Side-chain recognition of the Lon proteolytic domain by a helical minibinder

A protein surface that mixes charged, aromatic and aliphatic groups poses a difficult chemical problem: a binder must cover the nonpolar groups while compensating the polar ones for the water they lose. The site studied here was such a surface, formed mainly by strands and loops of the proteolytic domain of mitochondrial Lon protease homolog from Aspergillus fumigatus.

Target sequence: TFPPGVTMGLAWTSMGGAALYVESILENALTPESRPGIDITGNLQPVMKESTQIAYSFAKSVLAKQFPENKFFEKAKLHMHCPEGAVPKDGPSAGITMATSLLSLALDHPLDPTIAMTGELTVTGKVLRIGGLREKTVAARRAGAKKIIFPADNMSDWLELPENIKDGIEGHAVSWYSEVFNILFAE

Starting sequence of the 66-residue minibinder: NRKLDRVQRLYLRFIDSLRRRSNRIGARGIRRYYRQYDRLYRRFLRSGGDDRAFRELVRFLRQIDR

A model of the two together, with the target as the first chain:
Amino acid sequence: TFPPGVTMGLAWTSMGGAALYVESILENALTPESRPGIDITGNLQPVMKESTQIAYSFAKSVLAKQFPENKFFEKAKLHMHCPEGAVPKDGPSAGITMATSLLSLALDHPLDPTIAMTGELTVTGKVLRIGGLREKTVAARRAGAKKIIFPADNMSDWLELPENIKDGIEGHAVSWYSEVFNILFAE
Amino acid sequence: NRKLDRVQRLYLRFIDSLRRRSNRIGARGIRRYYRQYDRLYRRFLRSGGDDRAFRELVRFLRQIDR
Repeated sequence: TFPPGVTMGLAWTSMGGAALYVESILENALTPESRPGIDITGNLQPVMKESTQIAYSFAKSVLAKQFPENKFFEKAKLHMHCPEGAVPKDGPSAGITMATSLLSLALDHPLDPTIAMTGELTVTGKVLRIGGLREKTVAARRAGAKKIIFPADNMSDWLELPENIKDGIEGHAVSWYSEVFNILFAE
Repeated sequence: NRKLDRVQRLYLRFIDSLRRRSNRIGARGIRRYYRQYDRLYRRFLRSGGDDRAFRELVRFLRQIDR
């Protein structure tokens, strides 16, 4: 399994598709003097920088609503690294990946290393279409993924993929982050 | 692309090593490692994966294991 906070995302790069591993960690051990916050690294384009703030806000809202006794985000100073990798057409497609990384850390819940994901995340939890699903599916398979989570709005792209591209990997189309959560954090 | 695949596998080991040593490295050290990774990875991608950029990136990713 991955350590908590490590997630397999997907990027469409100038060299083709690639795994995009997002990591969130505590910067320091929690103490009574700890103050909440997040430092983000990665040479991110402006739209992706905005996406990191959306993911942080969204993860906090999920934790507050679904796990109200867990005060992790109220205490923890975090570092999240989101590697550069996207071409302009890919957009901010690591949103669900970043939110998942933060929730995995907050819930101390390791993620299955055979599940890859891509999708833009809105402040309300909607998962929006992305670019490069073919390239991302190939990259996911090469990285050892058995499942790929992608936006439901990309279903036509998925159906048009040749079967040899999809062999060995299950596609999971989602419209809302709650569906992503259920796939990754169930059981 | 085989070079990309190798970089990604080494990157997983690199982040695992950073995580194990995070208390010793400290917050500033963690940022420094990730900034250097970003610099080298960007160069690797923009070059189309030339051999020199690839070797430099691989060498960097392996340093932390020592």

All structures and effects on binding were computed rather than measured, and may be mistaken. Each candidate was made from the best design so far, termed the baseline, and compared with it. Substitutions always refer to the binder.

(1) Y41→F was predicted to leave binding about the same. The tyrosine, in helix 2, had packed against target E84. The phenylalanine could not be placed reliably, but the outcome suggested that the hydroxyl was dispensable. The starting design remained the baseline.

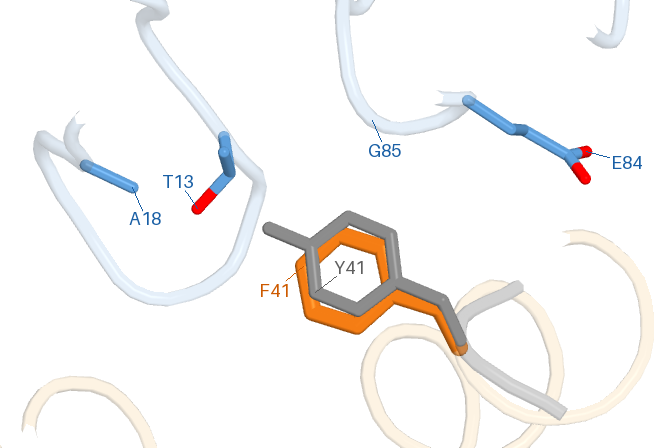
Y41→F near target T13, A18, E84 and G85, with the old side chain gray, the new one orange and target residues blue. Only one of the repeated predictions is pictured each time, with dashes for its possible hydrogen bonds; the text goes by what most predictions agree on, which may be fewer bonds.

(2) N1→K impaired predicted binding and was discarded. The N-terminal asparagine had only grazed target M15 and R142. A further positive charge near that arginine may have been repulsive, although no dependable model of the complex was available to show this.

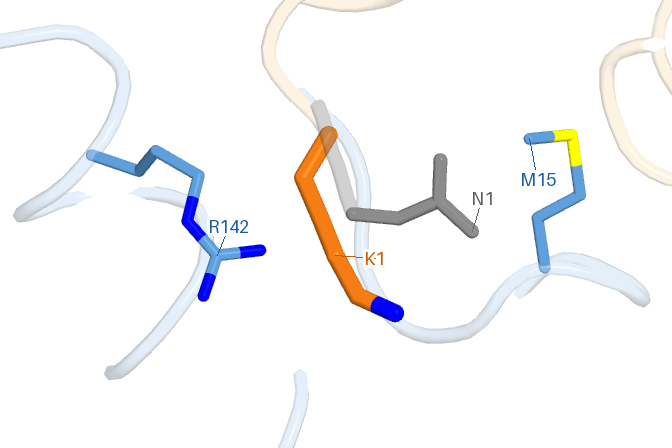
N1→K beside target M15 and R142.

(3) The pair D38→F + G48→Y was predicted to impair binding. In helix 2, binder D38 had packed against target G42 and hydrogen-bonded to its backbone and to target H81, while the loop glycine had brushed target M15. Phenylalanine cannot make those bonds, a plausible cost, but the new arrangement was uncertain and neither substitution was tested alone.

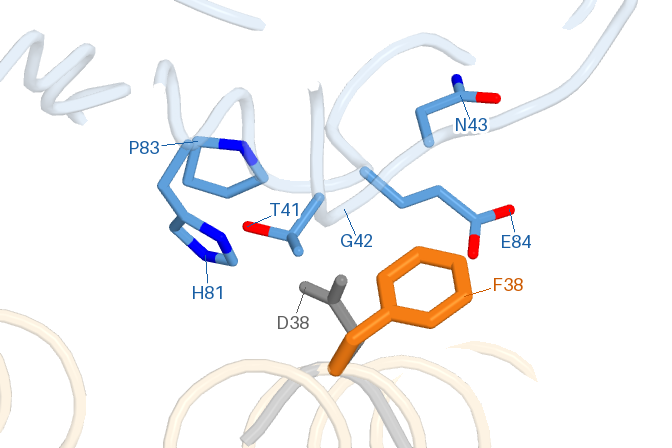
D38→F among target G42, N43 and H81.

(4) With Y11→W, predicted binding was essentially unchanged, and the substitution was not kept. The helix 1 tyrosine had rested against target Y21 and P83, whereas tryptophan lay against target H81. One aromatic contact apparently compensated for the packing it replaced.

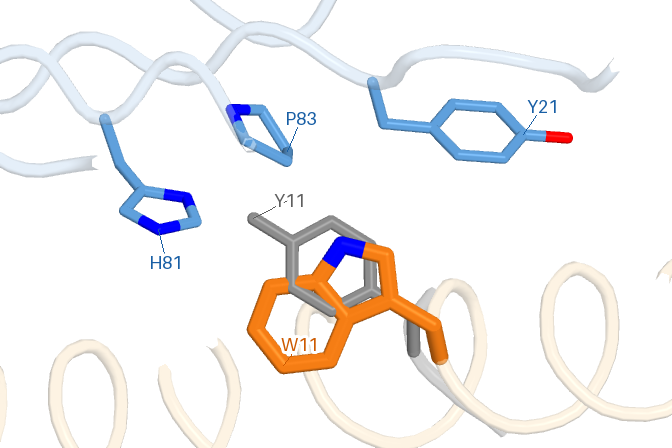
Y11→W with target Y21, H81 and P83.

(5) Y34→T + G49→L was predicted to impair binding. Binder Y34, in helix 2, had hydrogen-bonded to target E23 and packed against target H79 and H81; the loop glycine had scarcely reached target M15. Threonine was probably too short to preserve the tyrosine's contacts, though the complex could not be modelled with confidence and the leucine may also have contributed.

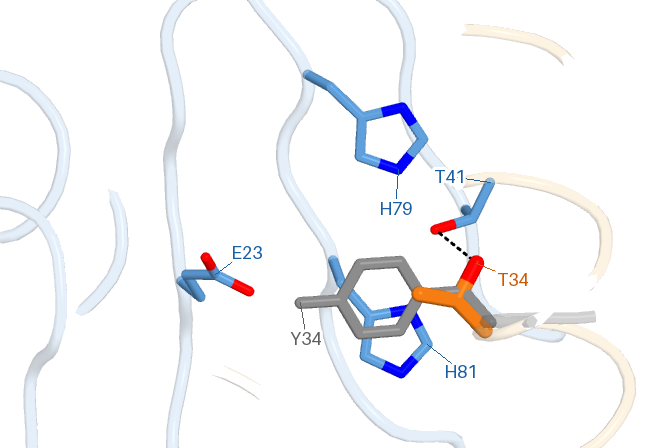
Y34→T facing target E23, H79 and H81.

(6) Combining L4→F + R31→Q impaired binding in the prediction. The helix 1 leucine had packed against target M15 and A18, and the helix 2 arginine had formed salt bridges with target E27 and D39 while lying against target H79. Either a poorly fitting ring or the lost charge could have been responsible, and no reliable structure distinguished them.

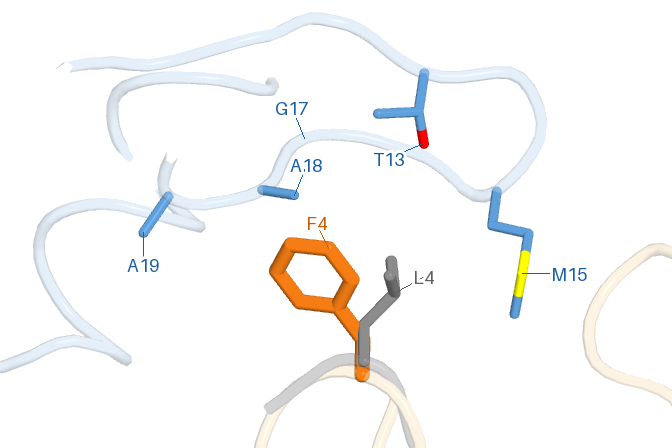
L4→F near target M15 and A18, with the variant laid onto the earlier design's pose.

(7) N1→D made no appreciable difference to predicted binding and was not adopted. The terminal asparagine had made only glancing contact with target M15 and R142, and the position of the aspartate was unresolved. Unlike lysine, an acid would not repel that arginine, but any attraction appeared to bring no net benefit.

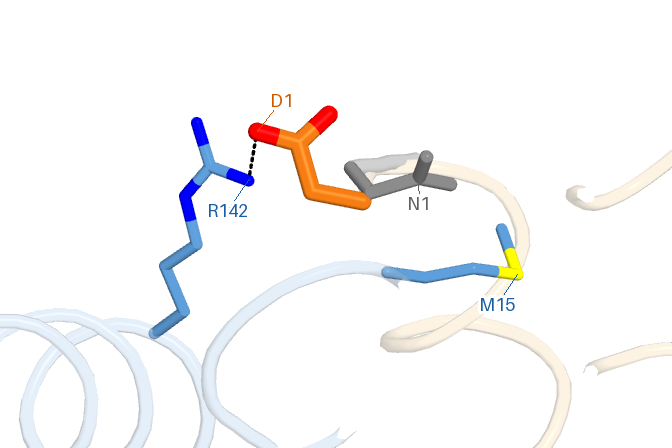
N1→D beside target M15 and R142.

(8) Q8→H was predicted to impair binding. In this baseline, the helix 1 glutamine had lightly touched target A18, A19 and Y21. A rigid imidazole may have suited this strand less well than a flexible amide, but such faint contacts, with no trustworthy placement for histidine, did not explain the result.

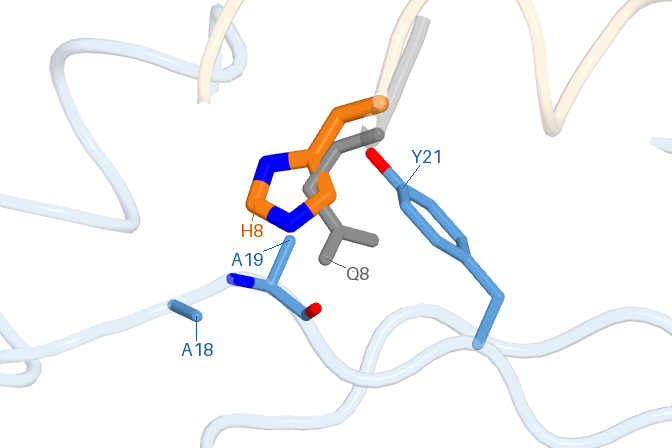
Q8→H alongside target A18, A19 and Y21.

(9) For I15→V + R62→E, the prediction was impaired binding. Binder I15, in helix 1, had just reached target V6 and E23, while binder R62, in helix 3, had no persistent contact with the target. The candidate's binding geometry was uncertain, leaving open whether the shorter side chain or the charge reversal mattered.

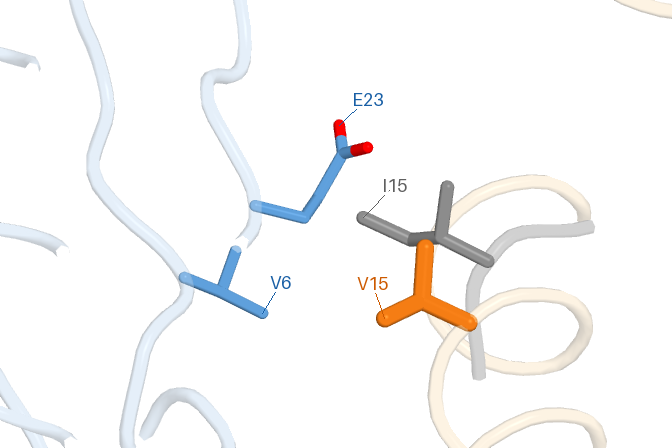
I15→V near target V6 and E23.

(10) L4→W + D5→N was also predicted to impair binding, so the starting design still served as the baseline. In helix 1, the leucine had lain against target M15 and A18, and the aspartate had packed and formed a salt bridge with target R142. No convincing complex emerged; crowding by the indole and loss of the ion pair were both possible causes.

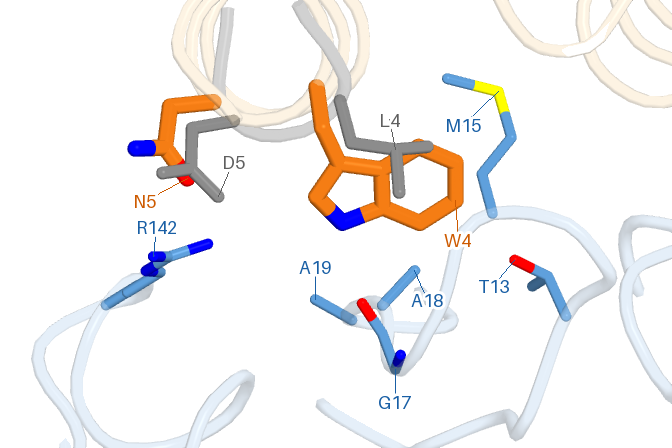
L4→W + D5→N near target M15, A18 and R142, with the variant laid onto the earlier design's pose.

(11) A27→I + Y34→W was predicted to improve binding greatly and became the baseline. Both positions lay in helix 2. Alanine had hardly reached target E27, whereas isoleucine packed against target I25 and E27. Tryptophan retained the tyrosine's hydrogen bond to target E23 and its packing against target H79 and H81, and added packing against target E23 and I25. Elsewhere, binder I15 met target Y21, binder R31 hydrogen-bonded to target H79 and binder D38 packed against target H81, while binder R19 lost its packing against target E23. Broader nonpolar coverage with the hydrogen bond preserved probably explained the gain, but neither substitution could be credited separately.

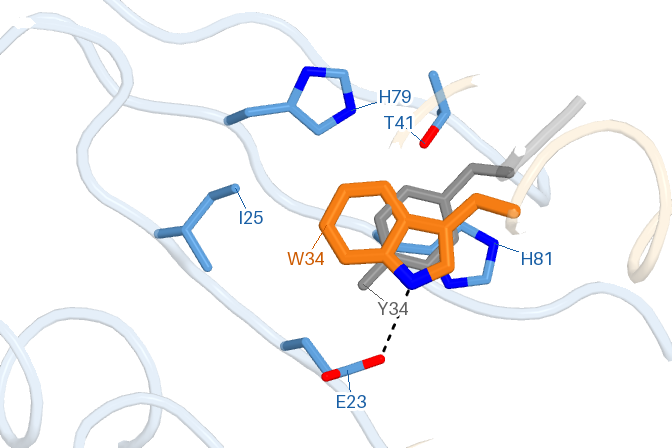
Y34→W with target E23, I25, H79 and H81.

(12) Y37→L severely impaired predicted binding. In the new baseline, this helix 2 tyrosine had only skimmed target H81 and P83, and leucine skimmed H81 alone. Although binder Y41 gained packing against target P83, binder W34 lost its hydrogen bond to target E23 and binder D38 its packing against target H81. The ring may therefore have mattered by positioning its neighbours.

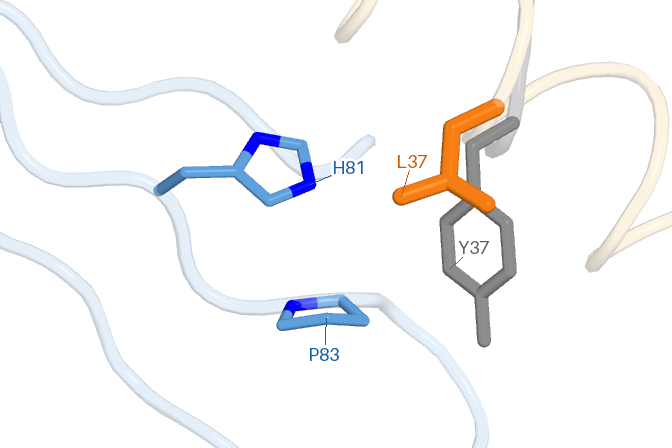
Y37→L beside target H81 and P83.

(13) L4→H was predicted to impair binding markedly. Leucine had packed against target M15 and A18, but histidine kept only the methionine contact. In helix 2, binder I27, I30 and D38 lost packing against target E27, I25 and H81, respectively, while binder D38 and Y41 gained it against target E84 and G85. A polar ring seemed a poor match for this nonpolar patch, with effects extending across the interface.

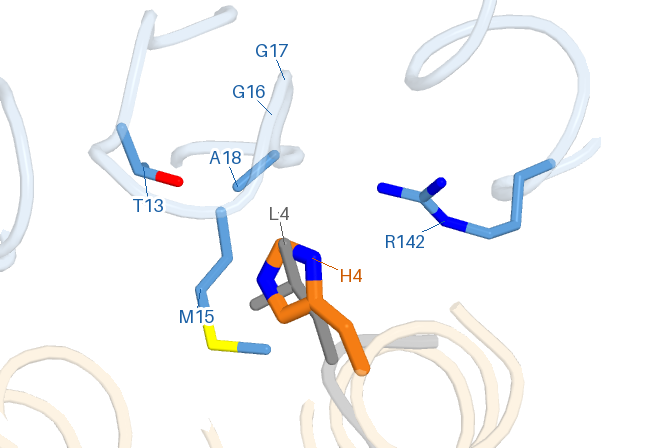
L4→H among target T13, M15, A18 and R142.

(14) Q8→D caused a large loss of predicted binding. In the current baseline, glutamine packed against target A18 and hydrogen-bonded to the backbone of target A19. Aspartate, being shorter, charged and unable to donate a side-chain hydrogen bond, probably could not do the same, although its location remained undetermined.

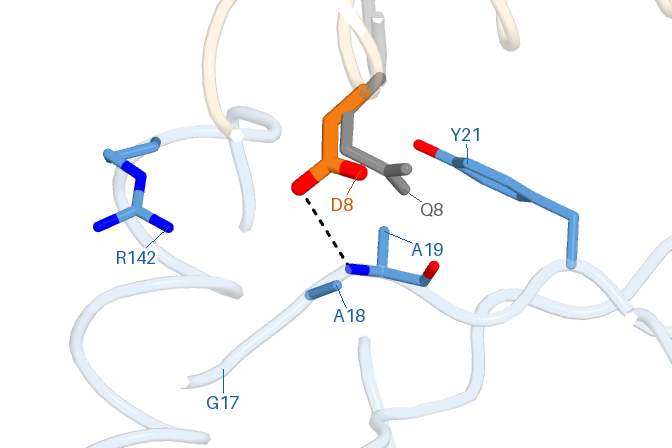
Q8→D near target A18, A19, Y21 and R142.

(15) Q8→F was likewise predicted to impair binding strongly. It replaced the amide that had contacted target A18 and A19 with a bulky nonpolar ring, and gave no reliable bound structure. Together with the histidine and aspartate results, this suggested that the site favored glutamine's particular combination of reach, flexibility and hydrogen bonding.

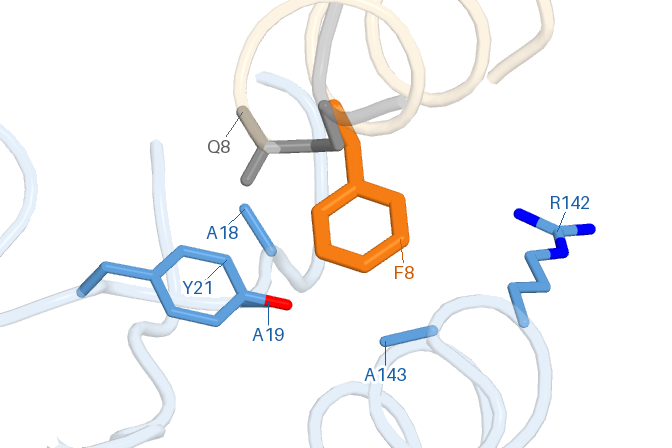
Q8→F near target A18, A19, Y21 and A143.

(16) With Y41→N, predicted binding was greatly impaired. Packing against target E84 dwindled to a marginal contact, binder I30 no longer packed against target I25, and binder W34 lost its hydrogen bond to target E23. Since phenylalanine had been tolerated in the starting design, the aromatic ring appeared to be the useful feature.

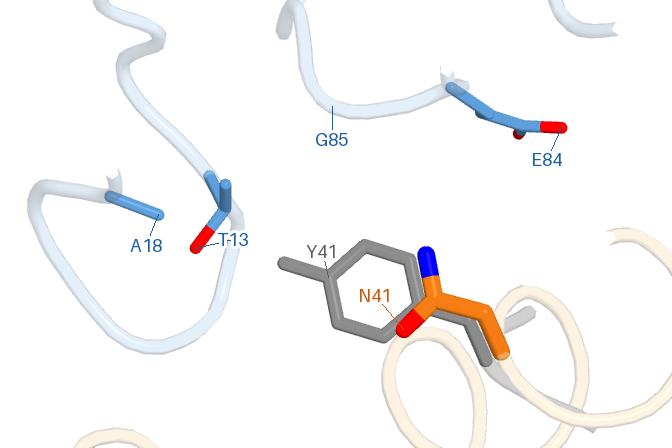
Y41→N near target T13, A18, E84 and G85.

(17) R31→K was predicted to improve binding and was carried forward. Lysine kept the salt bridge with target E27 and the packing against target H79, but gave up arginine's salt bridge with target D39 and hydrogen bond to H79. Binder I27 and I30 also lost packing against target I25. A positive charge still complemented this acidic region, but the contact changes did not account for the improvement.

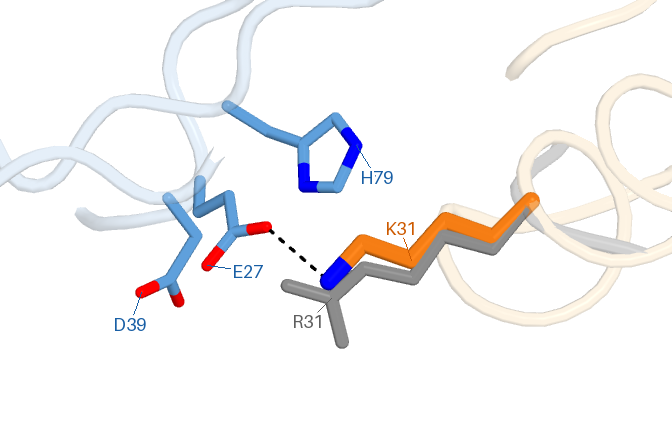
R31→K facing target E27, D39 and H79.

(18) D16→Y improved predicted binding and was retained. The helix 1 aspartate had made no sustained contact with the target, whereas tyrosine packed against target F2 and P3. Binder Y37 gained packing against target P83, and binder D38 gained packing against target G42 and a backbone hydrogen bond with target N43. Target E84 lost both its packing with binder Y41 and its salt bridge with binder R42. Aromatic rings associate readily with phenylalanine and proline, so the newly covered loop probably contributed to the gain.

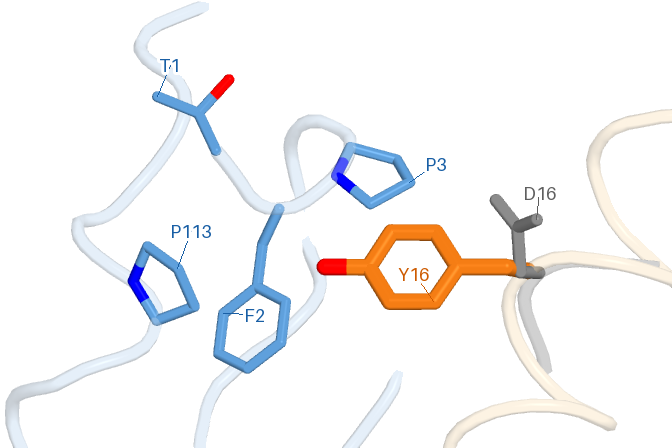
D16→Y with target T1, F2, P3 and P113.

The best design overall carried D16→Y + A27→I + R31→K + Y34→W. It was predicted to bind far better than the starting design, and its interface was modelled with confidence.

Final sequence: NRKLDRVQRLYLRFIYSLRRRSNRIGIRGIKRYWRQYDRLYRRFLRSGGDDRAFRELVRFLRQIDR

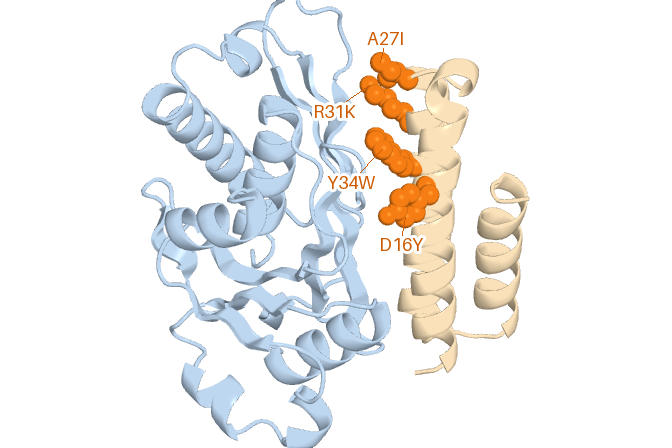
The whole final complex, with the target pale blue, the binder pale orange and side chains that differ from the start shown as orange spheres.

Along binder helix 1, the predictions favored leucine at position 4 against target M15 and A18, glutamine at 8 for the backbone of target A19, and tyrosine at 16 against target F2 and P3. Position 11 accepted tyrosine or tryptophan. Binder D5 and R19 supplied salt bridges to target R142 and E23, although their individual importance was not tested.

Along helix 2, the predictions favored isoleucine at 27 together with tryptophan at 34, whose ring covered target I25, H79 and H81 while hydrogen-bonding to target E23. They preferred lysine to arginine at 31, opposite target E27, and aromatic rings at 37 and 41, even where direct contact was light. Binder D38 and R42 provided polar contacts around target N43, and binder F44 and L45 covered target M15. The changes to avoid, according to the predictions, were histidine at 4, replacement of glutamine at 8, smaller nonaromatic side chains at 37 or 41, and lysine at the binder's N-terminus.